# A three-helix minibinder against a Bradyrhizobium methyltransferase

The binder covers a largely hydrophobic surface of a class I SAM-dependent methyltransferase from Bradyrhizobium japonicum. Helices near the start of the target sequence form one side, an aromatic-rich loop crosses the middle, and a later helix and the chain's end form the other side. Arginines line the edges.

Target sequence: MEQPSGHAENADQIAYWNGPSGQRWADRHAAQESLLGPIADVLIDRARPKPGERVLDVGCGSGATTFAFAKAVAPDGFALGLDVSDPMLSQARAFAPKGLPLDFVLADATVHPFEPVSFDLLASRFGVMFFADPVASFTNLRRALKPSGRLPPP

Starting binder, 79 residues: SFIEELREIIKEASEEAKKVSKDNSSIARLLKAQAGVAYISSVLFKNVEKGDNEEPLKKYRKLKKEAEDLIDEELDKLE

This is the structural model for those sequences.
Amino acid sequence: MEQPSGHAENADQIAYWNGPSGQRWADRHAAQESLLGPIADVLIDRARPKPGERVLDVGCGSGATTFAFAKAVAPDGFALGLDVSDPMLSQARAFAPKGLPLDFVLADATVHPFEPVSFDLLASRFGVMFFADPVASFTNLRRALKPSGRLPPP
Amino acid sequence: SFIEELREIIKEASEEAKKVSKDNSSIARLLKAQAGVAYISSVLFKNVEKGDNEEPLKKYRKLKKEAEDLIDEELDKLE
Repeated sequence: MEQPSGHAENADQIAYWNGPSGQRWADRHAAQESLLGPIADVLIDRARPKPGERVLDVGCGSGATTFAFAKAVAPDGFALGLDVSDPMLSQARAFAPKGLPLDFVLADATVHPFEPVSFDLLASRFGVMFFADPVASFTNLRRALKPSGRLPPP
Repeated sequence: SFIEELREIIKEASEEAKKVSKDNSSIARLLKAQAGVAYISSVLFKNVEKGDNEEPLKKYRKLKKEAEDLIDEELDKLE
């Protein structure tokens, strides 16, 4: 199983999501989405993504929120899903609807070399709560966000 | 203060959760946890360069732990 390069303090989270526990969560996709789907719906509604926007979806898991963001910003927008879990992203890529403006990256948001000043919206269903060092993580994520960029209101 | 704002956000999230999660307490608990983490994350995000993050970080770590425990509990119930 491939693991991403990451911030040293995130090592336990990376190991968890790429080990047997991560595989169990990937295998249980339908049951997970029966529980987490309503949370994704609230996130999308609060984020109010607009056609043409570029969205960074942190901790995208198996991709449901990334798919929804891509649909909302299509055709000229873009949604990038980022997760540390190889089994979850393998599932995200397998489930991705064709023709949507999206991509996925296996990476730790704390250290990933994002293209600077590229995104209008930084969104996360639960991914941002797993940061061991949230100051470092948000500092790196802020580099990726446009000056006019935003997070969804709570 | 951000503590007072956090309390109001949680209160509003609890009321919204009742509407969205009808008959599913797991969804309601998760919506409430998400709202708290989202709010405190936005506080940290806005203040990351200012260097005065001690109290928001303390609250973030508490809400993170609570949310992690809740998510593990609720997903472990799924068979």

All structures and outcomes here are model predictions, not experimental measurements. Each variant is built on and compared with the baseline, the best design so far.

## From the target's Trp25 to its Phe138 patch

D72E lengthens binder Asp72, a helix 3 residue that only grazes target Tyr16 and Trp25. The binder bearing D72E is predicted to outperform the baseline, and the substitution is carried forward. Glu72 stays peripheral, brushing target Trp25 and Arg28, so its own contacts explain little. The gain may come from a shift in helix 2, where Gln34 adds hydrogen bonds to the backbone of target Ser124 and Phe126.

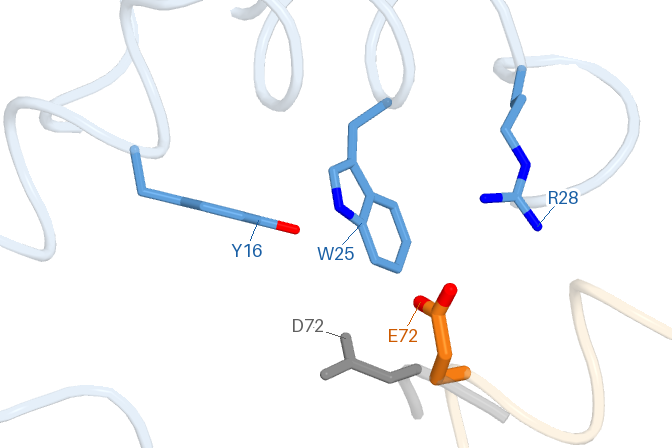
D72E near target Tyr16, Trp25 and Arg28, with the old side chain gray, the new one orange and target residues blue. The close-ups each come from a single predicted structure, whose polar contacts are dashed; some don't hold up in repeat predictions, and the text doesn't count them.

A38E puts an acid in place of binder Ala38, which rests against target Pro154 from helix 2. The variant's affinity is estimated to be lower than the baseline's, so Ala38 stays. Glu38 makes only glancing contact with target Leu43, Ser124, Pro153 and Pro154. A long, charged side chain probably fits poorly in this mostly nonpolar spot.

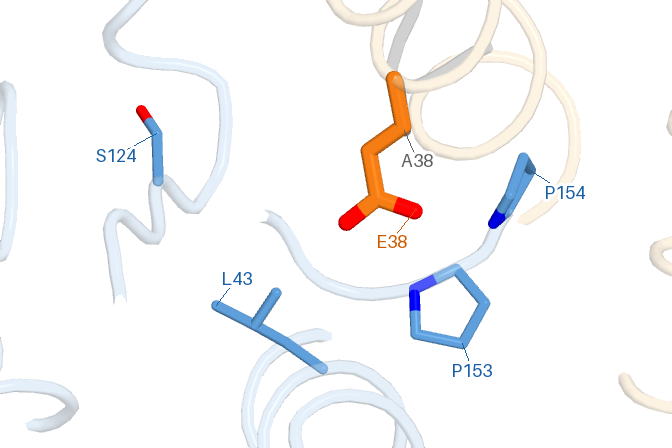
A38E with target Leu43, Ser124, Pro153 and Pro154.

F45E replaces binder Phe45, the helix 2 ring nestled among target Phe138, Arg142, Leu145 and Leu151. Versus the baseline, F45E is predicted to bind worse and is dropped. Glu45 forms a salt bridge with Arg142 and still meets Leu151, but loses Phe138 and Leu145. The charge pair apparently cannot repay the lost hydrophobic packing.

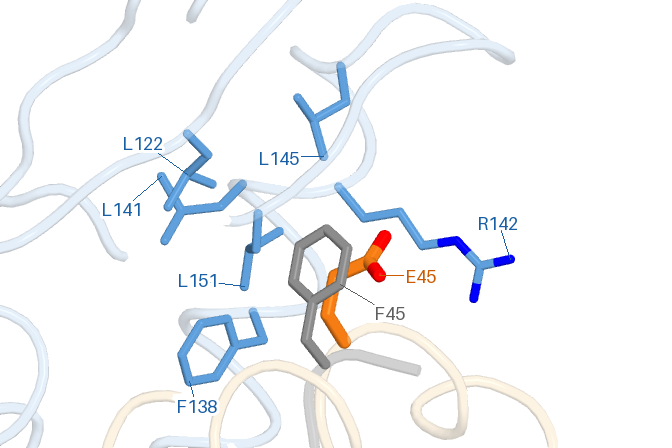
F45E among target Leu122, Phe138, Leu141, Arg142, Leu145 and Leu151.

## Helix 3 and the target's central loop

Y60W enlarges binder Tyr60, which lies against target Met129 and Pro134 and hydrogen-bonds to the backbone of target Val128. The binder bearing Y60W is expected to perform like the baseline, and Tyr60 is kept. Trp60 holds both packing partners and adds target Phe131, but gives up the hydrogen bond. The extra surface and the lost bond may roughly cancel.

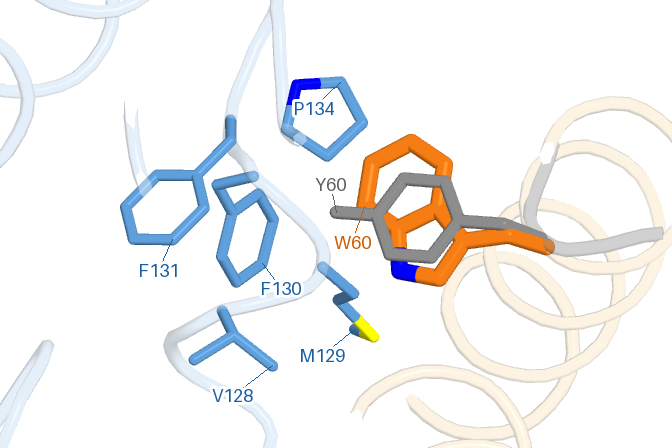
Y60W beside target Val128, Met129, Phe130, Phe131 and Pro134.

V37S and L75F come together. Binder Val37, in helix 2, skims target Met129, while Leu75, in helix 3, contacts target Trp25, Arg28, Gln32 and Leu35. This variant's affinity is estimated to be higher than the baseline's, and both substitutions are adopted. Ser37 settles against Met129, and Phe75 keeps Trp25, Gln32 and Leu35 while reaching target Leu36. The larger ring plausibly fills that hydrophobic corner better, though neither substitution is tested alone.

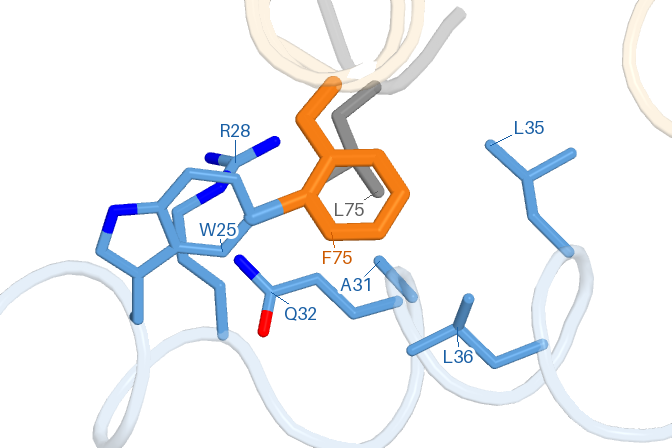
L75F with target Trp25, Arg28, Ala31, Gln32, Leu35 and Leu36.

E68Q neutralizes binder Glu68, which leans on target Phe130 from helix 3. Versus the baseline, E68Q is predicted to bind about equally well and is not adopted. Gln68 makes the same contact, suggesting that the side chain's shape matters more here than its charge.

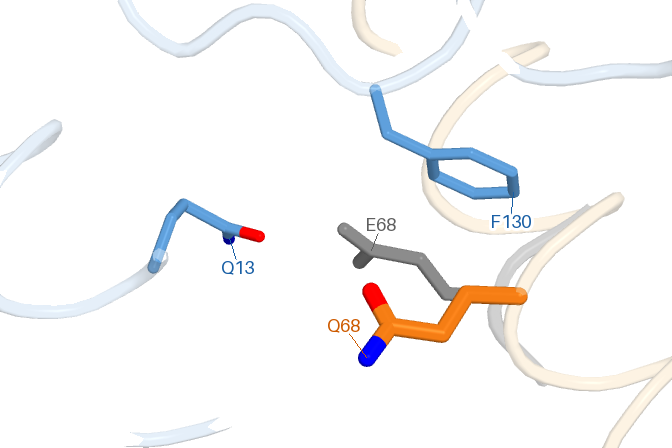
E68Q near target Gln13 and Phe130.

## Along the target helix from Leu35 to Arg46

E16Q and E74R remove acids from helices 1 and 3. Binder Glu16 touches target Val42 and forms a salt bridge with target Arg46, whereas Glu74 only brushes target Leu35. The binder bearing both is predicted to underperform the baseline, so both glutamates stay. Gln16 keeps Val42 but loses the salt bridge, and Arg74 remains marginal. The missing charge pair is a likely cause, although Arg74 may contribute.

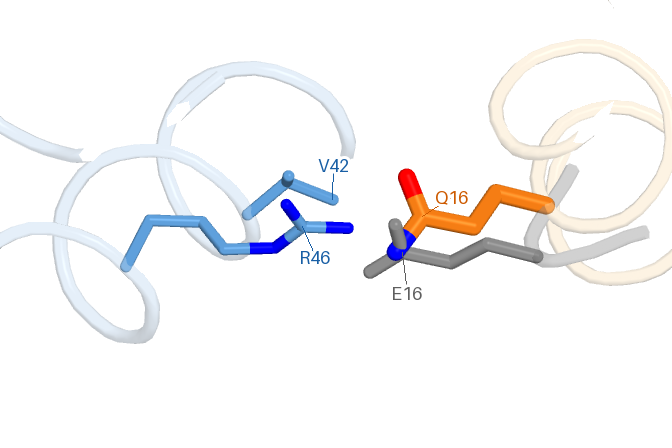
E16Q with target Val42 and Arg46.

Q34F places a ring at binder Gln34, which meets target Ile39 and Phe126 from the middle of helix 2. The variant's affinity is estimated to be close to the baseline's, and Gln34 is retained. Phe34 extends to target Leu43, Arg125 and Met129, but binder Leu30 loses target Phe126 and binder Val20 loses target Val42. The ring seems to gain packing at the expense of other binder residues.

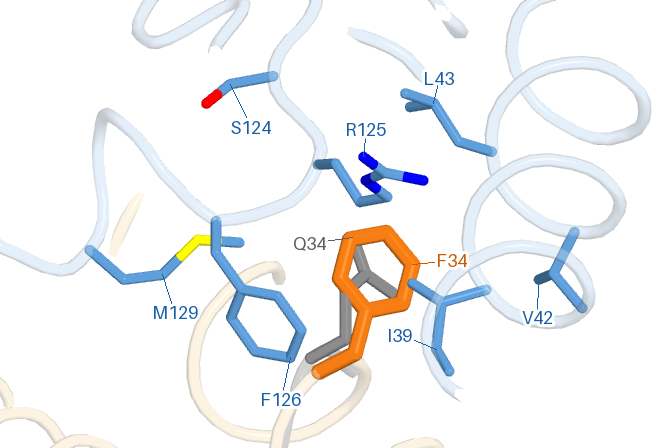
Q34F among target Ile39, Val42, Leu43, Ser124, Arg125, Phe126 and Met129.

A33V and E79Q alter helix 2 and the binder's tail. Binder Ala33 is in faint contact with target Met129, and Glu79 lies along target Arg28 while forming a salt bridge with target Arg24. Versus the baseline, the pair is predicted to bind similarly and is set aside. Val33 sits against target Phe126 and Met129, while Gln79 keeps Arg28 without the salt bridge. A gain and a loss may offset each other, or both may be minor.

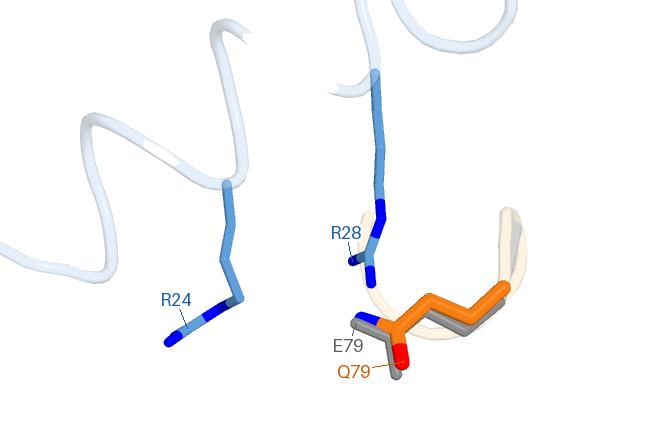
E79Q beside target Arg24 and Arg28.

E16H and L30F change binder Glu16, the partner of target Val42 and Arg46, and Leu30, which helix 2 presses against target Leu35, Ile39 and Phe126. The binder bearing these is expected to fall short of the baseline, and neither is kept. His16 loses the salt bridge and hardly reaches Val42. Phe30 adds target Leu36, but binder Phe75 loses both Leu35 and Leu36. Competition between the rings, the lost charge pair, or both could be responsible.

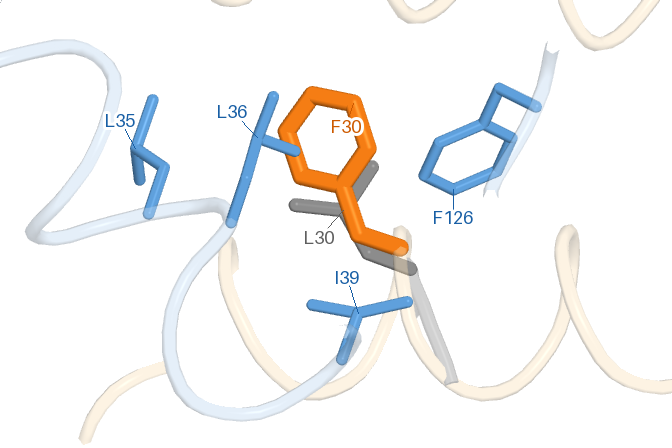
L30F with target Leu35, Leu36, Ile39 and Phe126.

## Around the target's Phe138, Arg142 and Pro154

F45L and K50T change binder Phe45, seated among target Phe138, Arg142, Leu145 and Leu151, and Lys50, a loop residue with no lasting target contact. This variant's affinity is estimated to be near the baseline's, which remains unchanged. Leu45 gives up Leu145 but picks up target Leu122 and Leu141, and Thr50 stays clear of the interface. Leucine appears to supply enough hydrophobic bulk in this setting.

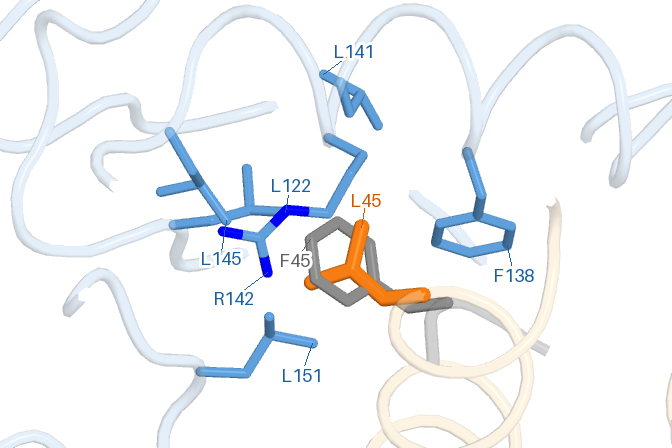
F45L among target Leu122, Phe138, Leu141, Arg142, Leu145 and Leu151.

I9V and A35S are small changes in helices 1 and 2. Binder Ile9 contacts target Pro154, and Ala35 lies just within reach of target Arg46 and Pro154. Versus the baseline, the pair is predicted to bind better, and both are carried forward. Val9 preserves the proline contact, Ser35 hydrogen-bonds to Arg46, and binder Phe45 gains a backbone hydrogen bond with target Arg142. The new hydroxyl is an appealing explanation, but its effect cannot be separated from that of Val9.

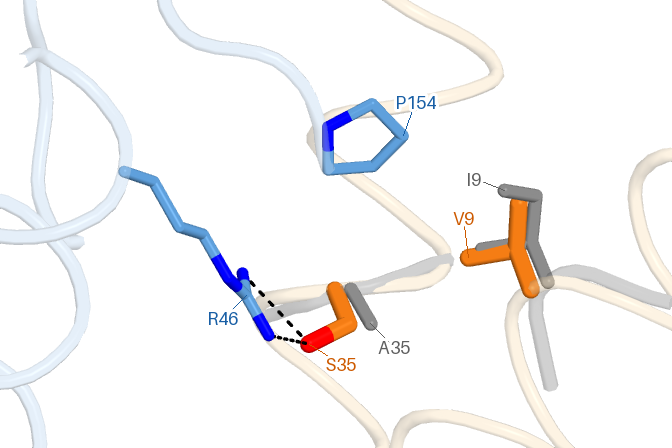
A35S and I9V with target Arg46 and Pro154.

S41A and F45L trim neighbouring turns of helix 2. Binder Ser41 touches target Phe138, while Phe45 now contacts target Phe138, Leu141, Arg142, Leu145 and Leu151. The binder bearing both is predicted to underperform the baseline and is discarded. Ala41 keeps Phe138, but Leu45 loses Leu145 and the backbone hydrogen bond with Arg142. Because leucine was tolerated earlier, the cost may come from Ala41 or from this baseline relying more on the ring.

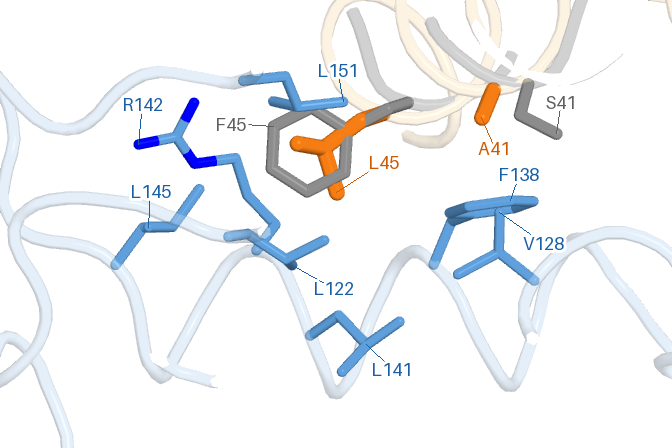
F45L and S41A with target Leu122, Val128, Phe138, Leu141, Arg142, Leu145 and Leu151.

A38S and R61Y change binder Ala38, which rests on target Pro154, and Arg61, a helix 3 residue without a consistent target partner. The variant's affinity is estimated to be below the baseline's, so neither is adopted. Ser38 keeps Pro154, while Tyr61 meets target Pro134 and hydrogen-bonds to the backbone of target Ala132. Elsewhere, binder Phe45 loses its bond with target Arg142 and binder Val48 loses target Phe138. As with glutamate, polarity at position 38 may be unwelcome, but Tyr61 could also be responsible.

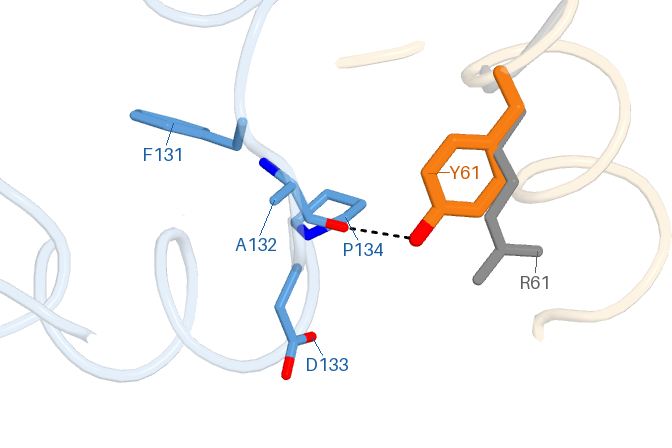
R61Y near target Phe131, Ala132, Asp133 and Pro134.

Y39G and S41W redistribute bulk along helix 2, where binder Tyr39 contacts target Pro154 and Ser41 contacts target Phe138. Versus the baseline, this variant is predicted to bind far worse and is rejected. Trp41 reaches target Leu122, Ser124, Val128, Phe138 and Leu151, but Gly39 scarcely meets Pro154, and binder Val9 loses it too. Glycine may weaken the helix, and tryptophan may wedge the surfaces apart despite its added contacts.

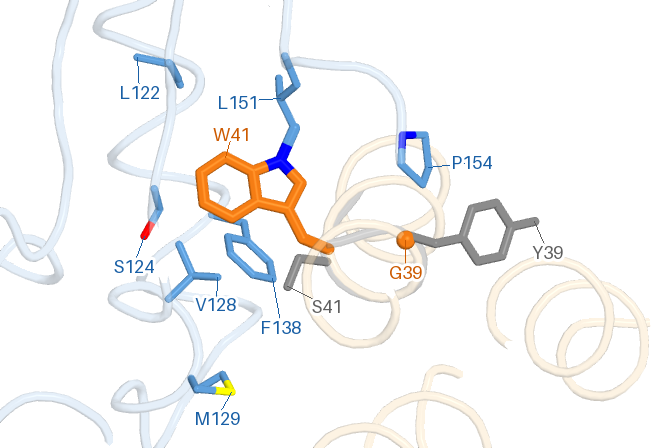
S41W and Y39G with target Leu122, Ser124, Val128, Met129, Phe138, Leu151 and Pro154.

S37A and F45L replace binder Ser37, which lies against target Met129, and Phe45, in the patch around target Phe138. The binder bearing them is expected to do worse than the baseline, so Ser37 and Phe45 stay. Ala37 keeps Met129, and Leu45 again loses target Leu145 and the backbone bond with target Arg142. Binder Gln34 also loses hydrogen bonds to target Arg46 and the Arg125 backbone. The repeated result hints that this baseline prefers Phe45, though F45L is never isolated.

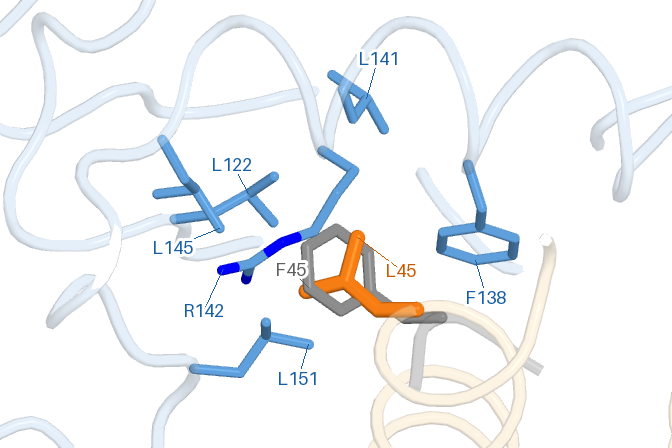
F45L against target Leu122, Phe138, Leu141, Arg142, Leu145 and Leu151.

E49R reverses the charge of binder Glu49, a loop residue at the fringe of target Arg142. The variant's affinity is estimated to be lower than the baseline's, and Glu49 is kept. Arg49 is just as loosely placed, so direct contacts do not explain the result. Repulsion from the target's nearby arginines is one possibility.

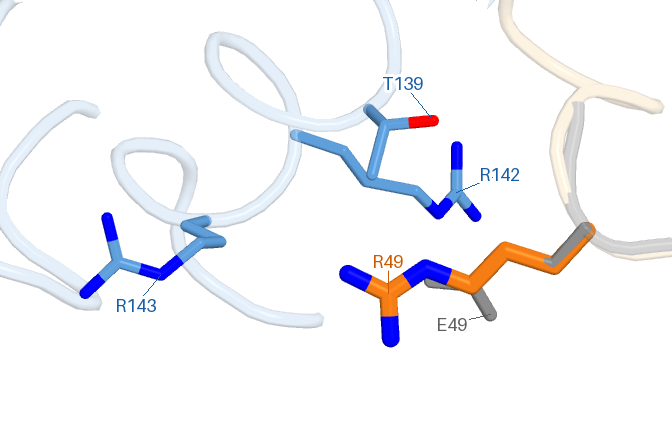
E49R near target Thr139, Arg142 and Arg143.

## The resulting interface

The best design carries I9V, A35S, V37S, D72E and L75F. It is predicted to bind far better than the starting binder, and its interface is modelled with confidence.

Final sequence: SFIEELREVIKEASEEAKKVSKDNSSIARLLKAQSGSAYISSVLFKNVEKGDNEEPLKKYRKLKKEAEDLIEEEFDKLE

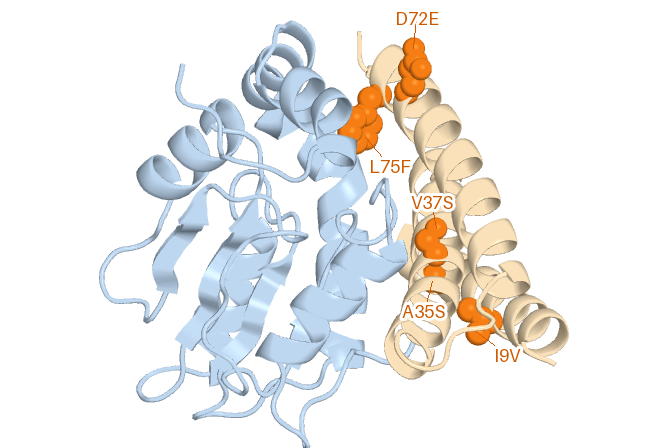
The whole final complex, with the target pale blue, the binder pale orange and side chains that differ from the start as orange spheres.

The predictions favor a hydrophobic interface carried by helices 2 and 3. Binder position 45 needs a large nonpolar side chain for the patch around target Phe138, with phenylalanine the safest choice. Leu30 and Phe75 cover target Leu35 and its neighbours, and an aromatic at position 60, tyrosine or tryptophan, suits target Met129 and Pro134. Binder Val9, Ala38 and Tyr39 gather around target Pro154, while small serines fit at positions 37 and 41.

Among polar contacts, the predictions favor an acid at binder position 16 and a serine at 35 facing target Arg46, with Gln34 bonding to the backbone of the target's central loop. They argue against an acid at 38 or 45 and an arginine at 49. Combinations that remove the charge of Glu16, or pair glycine at 39 with tryptophan at 41, are also disfavored. Extra bulk deserves caution, since new contacts here often come with the loss of existing ones.